# Reading a nanobody's interface with 2-dehydropantoate 2-reductase

The surface we are looking at belongs to 2-dehydropantoate 2-reductase from Pseudomonadota. Our nanobody covers a helical patch rich in alanine and glycine, along with the loops beside it. Everything said here about structure and binding comes from computational prediction, not measurement.

The target: MLHLTPLHSITFGERDSAAPRARTQAIRDVFAAARFDSVLADNVMQDMWEKFVFITSLASMTCLMRASVGEIVATDEGRALNEAMYGMCAAVSAAAGYPIRAQAHTRGLAFLTQAGSPMTASMLRDLESGGRVEADHIVGDMLRRARAAGVDVWLLRVAHAHLQAYQQRLGRVSRQ

The starting nanobody: EVQLVESGGGLVQAGGSLRLSCVASGITFSDYNSAWYRQPPGNERDWVATIFPKWPFYADSVKGRFTVSRDNAKNTLYLQMNSLEPEDTATYYCWDSDDSIWGQGTLVTVSS

The predicted pose of the binder on its target:
């Protein structure tokens, strides 16, 4: 089985990101080279980070609250907490060099604050069925990245601890 | 023409304070996502702070010393920097999520 490793192309693109003064020159250089993998690799990483931020926020909040987005935002603090979680995950993305663009930000926030929305993450369905929560890797990965970047993500830590406590309870119940 | 213009940099002794401003022209700052980054001499650009409408976020290295704010009526993003350290020496850039735009930078030099 062959492993595909696109990271080679990504490394090249990251080196061309520079200060705004050098950015003016880099804009001309990038435009001249726009046919290359480096431009595509940067767009892929940006898209992946924007999705990662959204998916982590949705999974974390719906699992923490055991509720859909609409049920969360109907509570006194739920809308504000969904906004805070999205902001925390977005800050991790910013620290990684991929600040969330306006269109993705507007779309993600709208989904997370939509009154009456039945939206949940697939991780909530696993949790409610009493099974293992495979998406814990997503929440845990964001948390590891936050720690490495020095970003305070207190609500994400709460959501992660909640998932870990669930897994502890699941092991205890299974033994009984 | 769309641009972000940073100002307020300069030379300051350690322990001092500076306030950086970033004024947008040709666009209005978004209500959502603006940020400050810095590039120390000879180093890569580092994240400093992000403001999400209700929520500021800071790198550990500046937390408690720096404050980010935005005044949409003045179309201006601010960075208040207190208790400056020599390690804060860098060119500071603002960023806004509308069209993913960067400013030209303002140099801050903190002497021992």
């Amino acid at each position: 089985m062959l492993h595909l490793t696109p990271l080679h192309s990504i490394t090249f693109g990251e080196r061309d990101s520079a200060a705004p003064r050098a950015r003016t020159q880099a804009i001309r250089d990038v435009f001249a080279a726009a046919r290359f993998d480096s431009v595509l690799a940067d767009n892929v990483m940006q898209d992946m980070w924007e999705k990662f931020v959204f998916i982590t926020s949705l999974a974390s909040m719906t699992c923490l609250m055991r509720a859909s987005v609409g049920e969360i935002v109907a509570t006194d603090e739920g809308r504000a907490l969904n906004e805070a979680m999205y902001g925390m995950c977005a800050a991790v993305s910013a620290a990684a060099g991929y600040p969330i663009r306006a269109q993705a930000h507007t779309r993600g926030l709208a989904f997370l604050t939509q009154a009456g929305s039945p939206m949940t993450a697939s991780m909530l369905r696993d949790l409610e069925s009493g099974g293992r929560v495979e998406a814990d890797h997503i929440v845990g990965d964001m948390l590891r990245r936050a720690r490495a970047a020095g970003v305070d993500v207190w609500l994400l830590r709460v959501a992660h601890a909640h998932l870990q406590a669930y897994q502890q309870r699941l092991g205890r119940v299974s033994r009984q | 023409e769309v641009q972000l213009v940073e100002s307020g940099g300069g030379l300051v002794q350690a322990g001092g304070s500076l306030r950086l401003s970033c004024v947008a022209s040709g666009i209005t700052f978004s209500d959502y996502n603006s940020a400050w980054y810095r590039q120390p001499p000879g180093n890569e650009r580092d994240w400093v702070a992000t403001i999400f409408p209700k929520w500021p976020f800071y790198a550990d290295s500046v937390k408690g010393r720096f404050t980010v704010s935005r005044d949409n009526a003045k179309n201006t993003l601010y960075l208040q920097m207190n208790s400056l350290e020599p390690e804060d020496t860098a060119t500071y850039y603002c960023w806004d999520s509308d069209d993913s735009i960067w400013g030209q930078g303002t140099l801050v030099t903190v002497s021992s």

Residues are numbered sequentially along each chain, not by an antibody scheme. At the start, the nanobody's Trp47, Phe52 and Phe57 lie against the helical patch, while its Asn33, Tyr37, Asp60 and Ser97 hydrogen-bond to target backbone. Each design makes substitutions in the running best, initially this starting nanobody, and is compared with it.

## 1. Asp98Glu

With Asp98Glu in CDR3, computed binding goes up. Either acid only grazes the target's Ala102, so the contacts do not explain the gain. This becomes the running best.

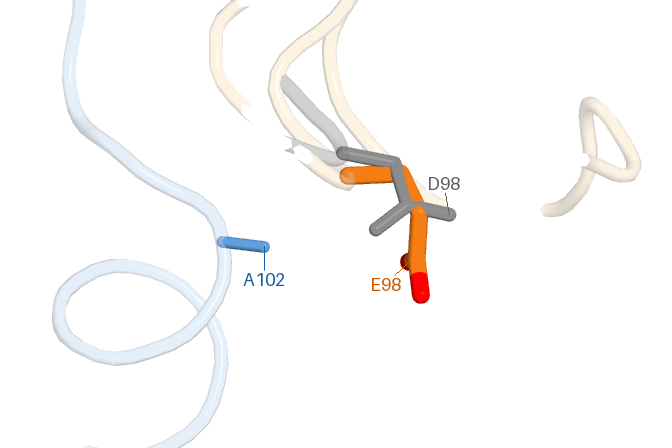
Asp98Glu near target Ala102, with the old side chain gray, the new one orange and target residues blue. These views use one predicted model apiece and draw its polar contacts as dashes; the text counts only contacts that most of the models share.

## 2. Asn33Leu and Ser97His

Asn33Leu with Ser97His is predicted to be very harmful, leaving no reliable docking. Previously, CDR1's Asn33 hydrogen-bonded to the backbone of target Ile100, and Ser97 to that of Ala102. Leucine's side chain cannot hydrogen-bond, and histidine may crowd the loop; either could be responsible.

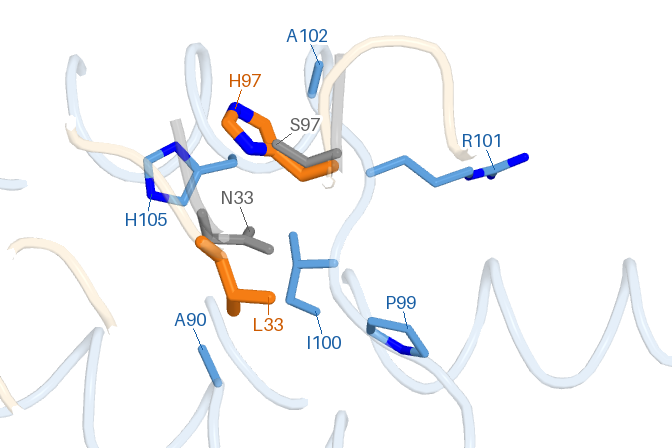
Asn33Leu and Ser97His with target Pro99, Ile100, Arg101 and Ala102.

## 3. Tyr32Val and Pro53Asn

Combine Tyr32Val with Pro53Asn and predicted affinity increases. The tyrosine only skimmed target His105 and Thr106, whereas valine settles against Ala102 and His105. Position 53, in CDR2, stays peripheral, and the nanobody's Phe52 now reaches target Ile100. Closer seating may explain the gain, though we cannot divide the credit. Both substitutions are carried forward.

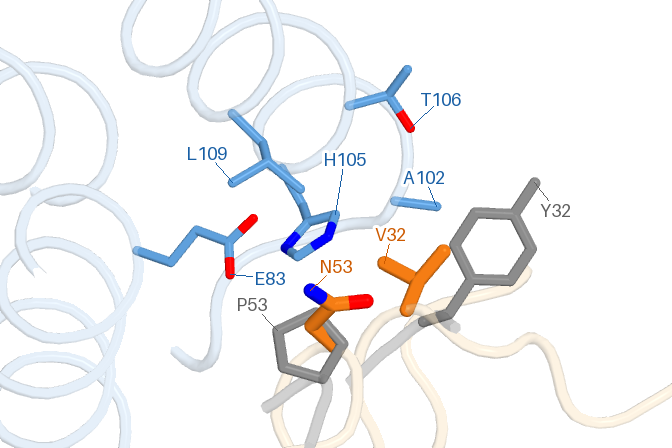
Tyr32Val and Pro53Asn with target Glu83, Ala102, His105 and Leu109.

## 4. Asn33Val and Asn53Tyr

Asn33Val plus Asn53Tyr sends computed binding sharply down, with no dependable binding geometry. Valine cannot supply the hydrogen bond to target Ile100, while tyrosine adds bulk where asparagine just brushed Glu83, His105 and Leu109.

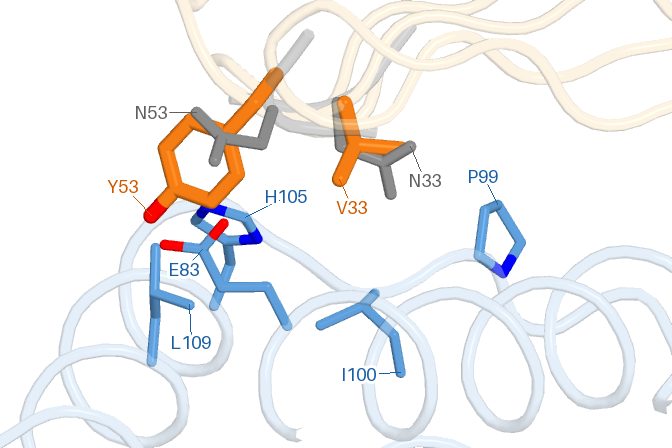
Asn33Val and Asn53Tyr, laid onto the earlier pose, with target Glu83, Ile100 and His105.

## 5. Trp55Tyr and Ser100Asp

Trp55Tyr and Ser100Asp together are predicted to be harmless, with no real gain. In CDR2, tyrosine contacts and hydrogen-bonds to target Glu83, which tryptophan hardly reached. In CDR3, aspartate rests against target Arg101 as serine did, without a salt bridge. Neither substitution is retained.

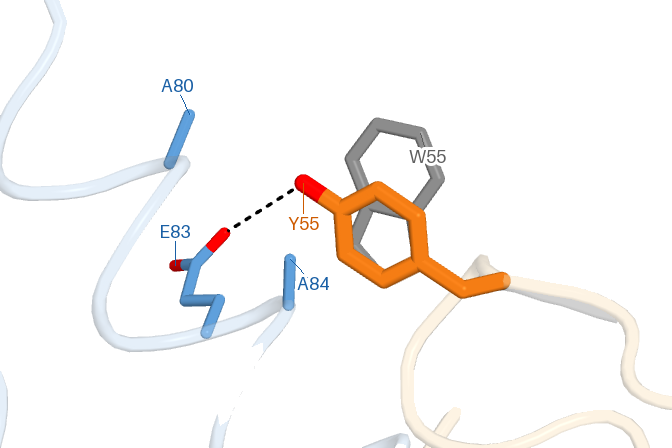
Trp55Tyr with target Ala80, Glu83 and Ala84.

## 6. Val32Ile and Trp55Phe

The design carrying Val32Ile and Trp55Phe is predicted to bind far more weakly, and its placement is uncertain. Isoleucine enlarges the side chain against target Ala102 and His105, and phenylalanine offers Glu83 no polar group. These are modest changes, and the earlier contacts do not explain so large a loss.

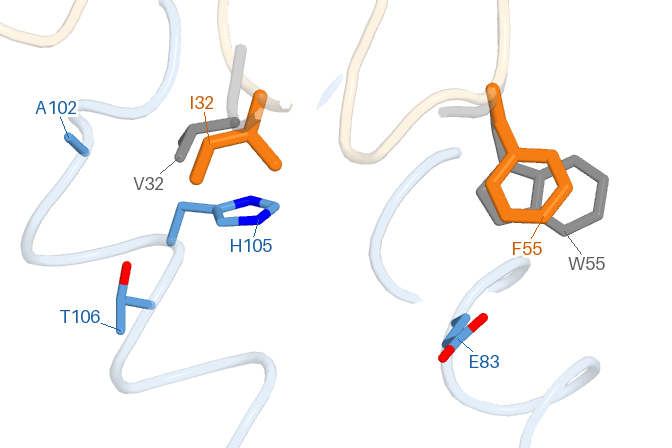
Val32Ile and Trp55Phe, laid onto the earlier pose, with target Glu83, Ala102 and His105.

## 7. Ala59Tyr and Ser97Gly

Ala59Tyr with Ser97Gly leaves computed binding about level. Tyrosine leans on target Ala149 and Gly150, where alanine scarcely made contact. Glycine gives up serine's packing against Arg101 and Ala102 but hydrogen-bonds to Ala102, backbone to backbone, which needs no side chain. The running best stands.

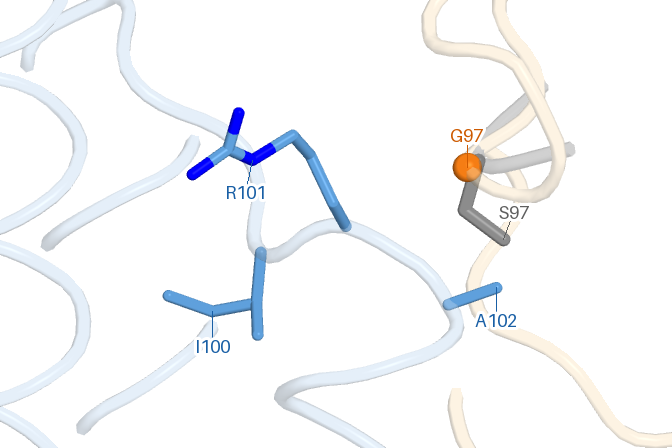
Ser97Gly with target Ile100, Arg101 and Ala102.

## 8. Asn33Arg and Phe57Glu

With Asn33Arg and Phe57Glu, predicted affinity decreases steeply and no credible complex emerges. Phe57 in CDR2 covered target Gly87, Met88 and Ala91, a nonpolar patch likely to suit a charge poorly. Arginine may also be too long to reproduce asparagine's bond to Ile100.

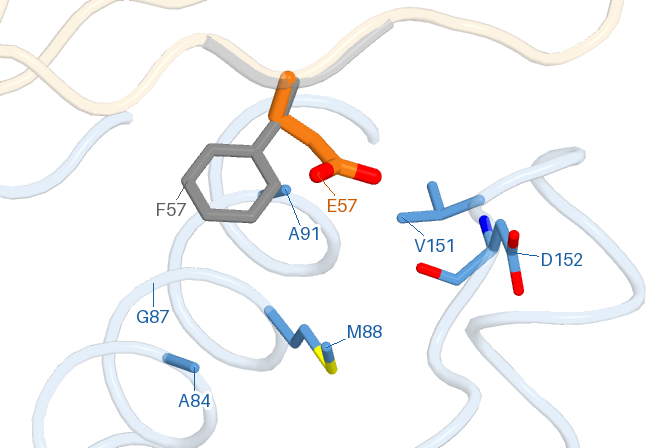
Phe57Glu, laid onto the earlier pose, with target Gly87, Met88 and Ala91.

## 9. Phe57Leu and Ser97Pro

Phe57Leu alongside Ser97Pro is predicted to be severely harmful; the nanobody cannot be placed with confidence. Leucine remains hydrophobic but lacks the flat face that covered target Gly87, Met88 and Ala91. Proline restricts the backbone and removes its amide hydrogen, possibly disturbing the fit beside Ala102.

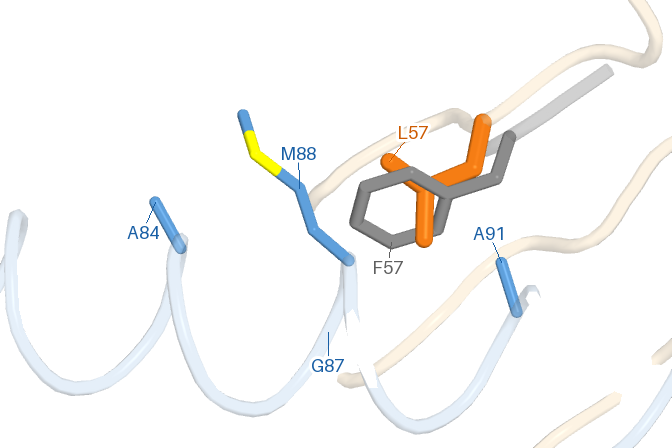
Phe57Leu with target Ala84, Gly87, Met88 and Ala91.

## 10. Ser97Asn and Glu98Tyr

After Ser97Asn and Glu98Tyr, computed binding goes down a long way, with no trustworthy arrangement to inspect. Serine sat against target Arg101 and Ala102, while glutamate was marginal. Both replacements add bulk, which this stretch of CDR3 may lack room for.

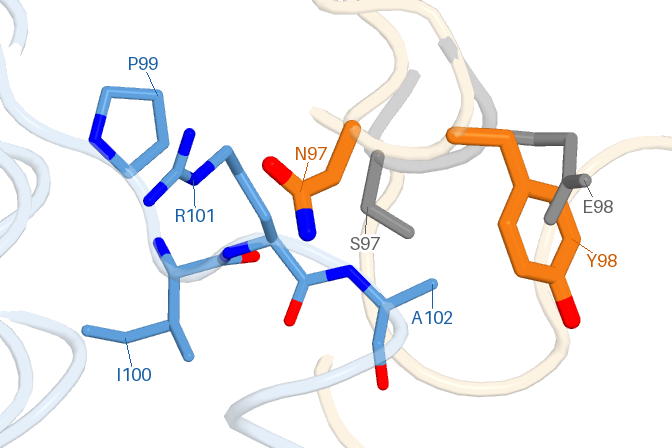
Ser97Asn and Glu98Tyr, laid onto the earlier pose, with target Arg101 and Ala102.

## 11. Phe52Tyr and Trp95Leu

Phe52Tyr paired with Trp95Leu is predicted to bind much more weakly. In CDR2, tyrosine hydrogen-bonds to target His105 but loses phenylalanine's contacts with Tyr86, Ala90 and Ile100. In CDR3, leucine still meets target Pro99. The nanobody shifts, making fresh contacts at target Gly150 and Val151 but losing the backbone bonds made by its Asn33 and Asp60. Apparently, a new hydrogen bond need not repay a disturbed fit.

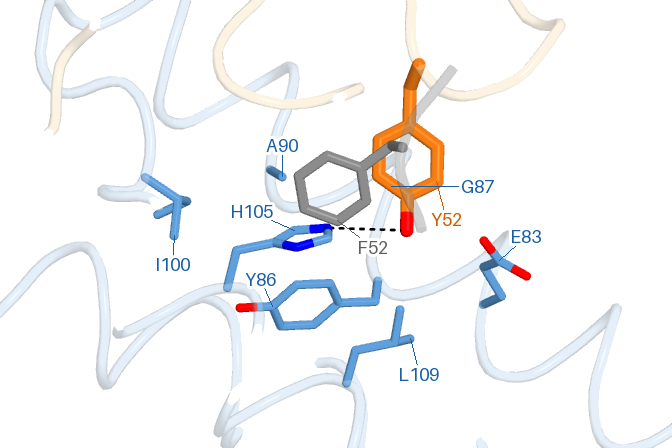
Phe52Tyr with target Tyr86, Gly87, Ala90, Ile100 and His105.

## 12. Phe52Leu and Phe57Tyr

For Phe52Leu with Phe57Tyr, predicted affinity decreases. Tyrosine preserves position 57's contacts, but leucine, though gaining target Ala91, lets go of Tyr86, Ile100 and His105. The nanobody's Asp60 also loses its bond to target Gly150, and its Lys63 the salt bridge to Asp152. Leucine's shorter reach is a plausible cause.

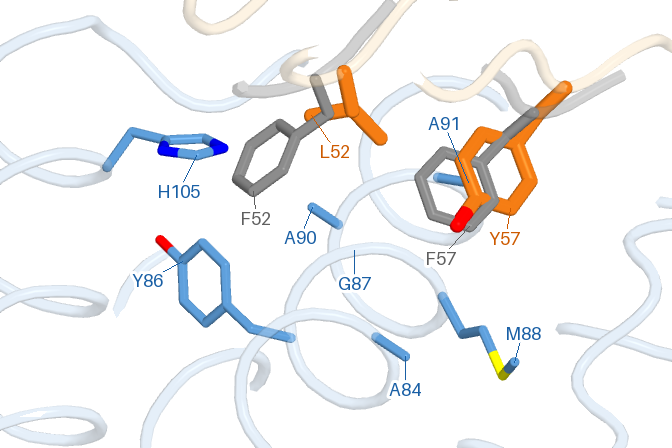
Phe52Leu and Phe57Tyr with target Tyr86, Gly87, Met88, Ala91 and His105.

## 13. Asn53Leu

Asn53Leu on its own is predicted to be strongly harmful, and the docking becomes unreliable. Asparagine had only glancing contact with target Glu83, His105 and Leu109, which leaves the size of the drop unexplained.

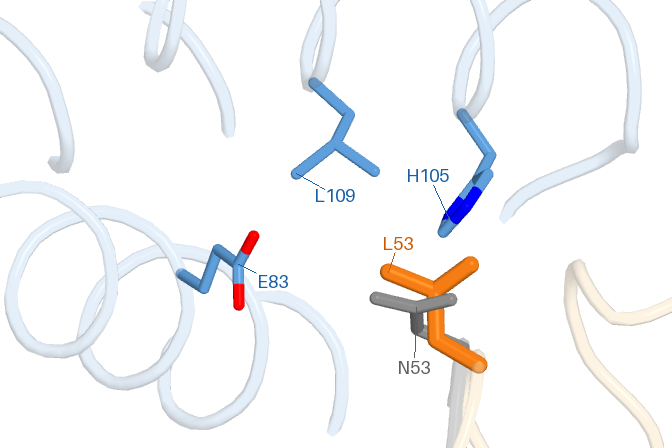
Asn53Leu, laid onto the earlier pose, with target Glu83, His105 and Leu109.

## 14. Phe57His and Ser100Ile

Introduce Phe57His and Ser100Ile, and computed binding goes far down, without a convincing bound position. Histidine puts a smaller, polar ring where phenylalanine covered target Gly87, Met88 and Ala91. Isoleucine brings nonpolar bulk beside Arg101. Either might be a mismatch.

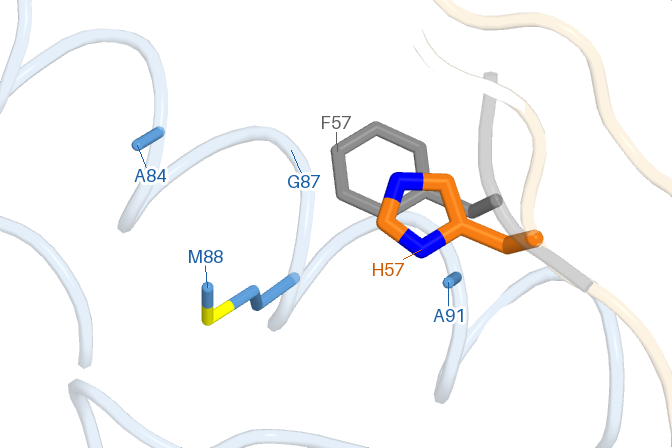
Phe57His with target Ala84, Gly87, Met88 and Ala91.

## 15. Phe52Ser and Ser97Gln

Phe52Ser with Ser97Gln greatly decreases predicted affinity and leaves the complex ill-defined. Serine is too small to span target Tyr86, Gly87, Ala90, Ile100 and His105 as phenylalanine did, and glutamine may overfill the space beside Arg101 and Ala102.

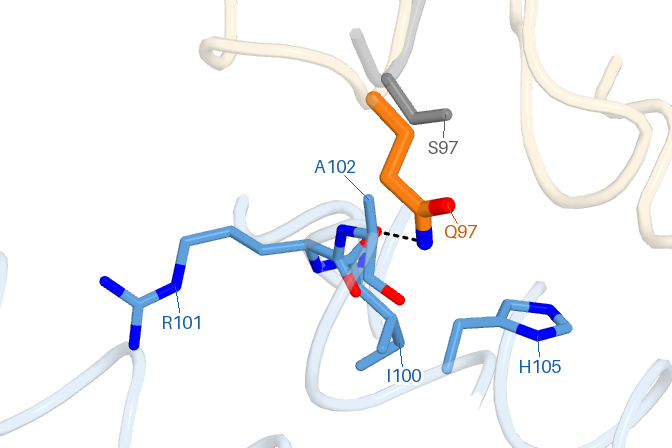
Ser97Gln with target Ile100, Arg101, Ala102 and His105.

## 16. Val32Trp and Asn53Leu

This design, with Val32Trp and Asn53Leu, is predicted to bind more weakly. Tryptophan keeps valine's contact with target His105 but loses Ala102, while leucine now presses against Glu83 and Leu109. The nanobody's Phe52 trades target Ile100 for Leu109, and its Ser97 gains a hydrogen bond to His105. The loss is milder than with Asn53Leu alone, suggesting that leucine's effect depends on its neighbors.

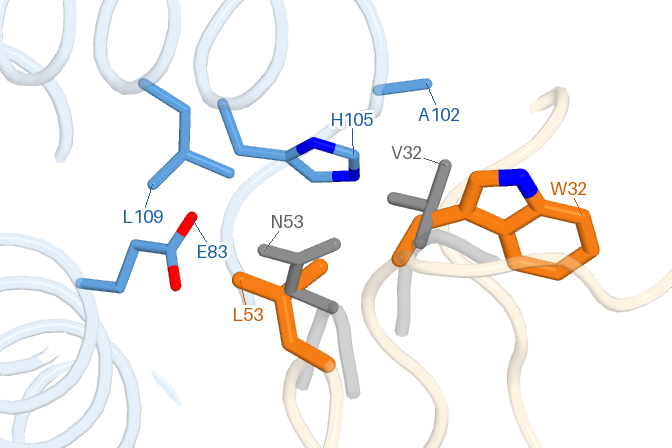
Val32Trp and Asn53Leu with target Glu83, Ala102, His105 and Leu109.

## 17. Asn53Leu and Trp55Tyr

When Asn53Leu joins Trp55Tyr, computed binding goes up by a wide margin. Both new side chains lie against target Glu83, previously only grazed, and tyrosine also covers Ala84. Again the nanobody's Phe52 trades target Ile100 for Leu109, and its Ser97 bonds to His105. Its Lys63 replaces Asp60 in bonding to target Gly150, while its Trp47 leaves Ala91.

Leucine alone was predicted to be harmful, and tyrosine with Ser100Asp neutral, so the gain appears cooperative. Perhaps the smaller ring at 55 gives leucine room to settle. This is the new running best.

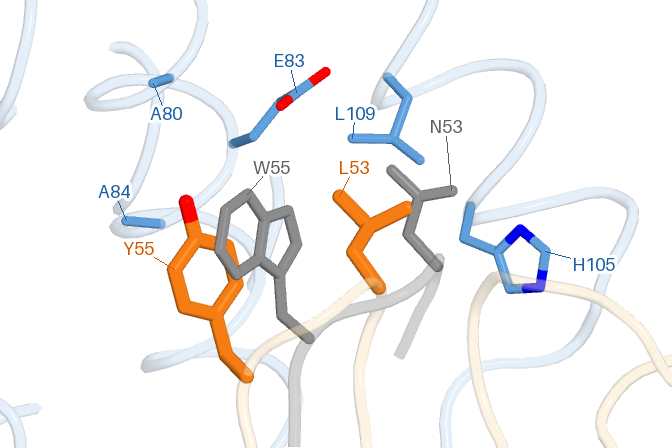
Asn53Leu and Trp55Tyr with target Glu83, Ala84, His105 and Leu109.

## 18. Tyr55Ala and Ser97Lys

Tyr55Ala with Ser97Lys is predicted to be highly harmful, yielding no believable docking. Alanine removes the ring covering target Glu83 and Ala84. Lysine cannot copy serine's compact fit by Ala102 and His105, and brings positive charge near Arg101.

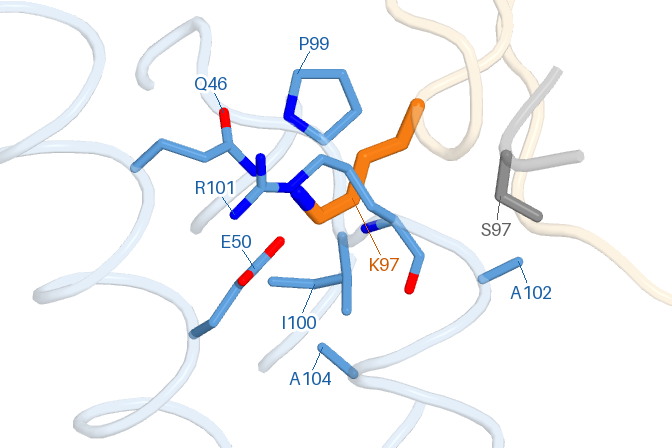
Ser97Lys, laid onto the earlier pose, with target Ile100, Arg101 and Ala102.

## What this target wants

The best overall is design 17, predicted to bind far more tightly than the start, with a confidently modelled interface. Its net substitutions are Tyr32Val, Pro53Leu, Trp55Tyr and Asp98Glu.

Its sequence: EVQLVESGGGLVQAGGSLRLSCVASGITFSDVNSAWYRQPPGNERDWVATIFLKYPFYADSVKGRFTVSRDNAKNTLYLQMNSLEPEDTATYYCWDSEDSIWGQGTLVTVSS

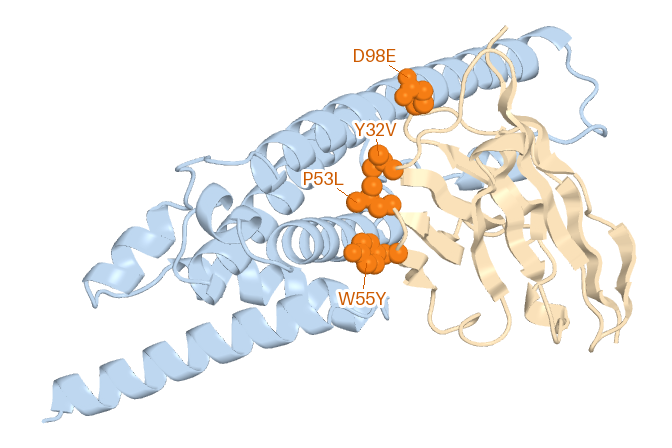
The final complex, target pale blue and nanobody pale orange, with side chains that differ from the start as orange spheres.

The predictions favor flat, nonpolar rings over the target's helix around Gly87: phenylalanine at nanobody positions 52 and 57. Beside them, they favor Leu53 and Tyr55 together against target Glu83, and a compact Val32 against His105.

They also favor keeping the nanobody's Asn33 for its bond to the backbone of target Ile100, and a small residue, serine or perhaps glycine, at position 97. Its Tyr37, Trp47, Lys63 and Trp95 complete the interface at target Ala94, Val151, Gly150 and Pro99, although only Trp95 among them was varied.

The predictions argue against replacing Asn33, enlarging position 97, shrinking the rings at 52 and 57 or making them polar, and introducing Leu53 alone. Only that last warning rests on an isolated substitution; the others are inferred from pairs.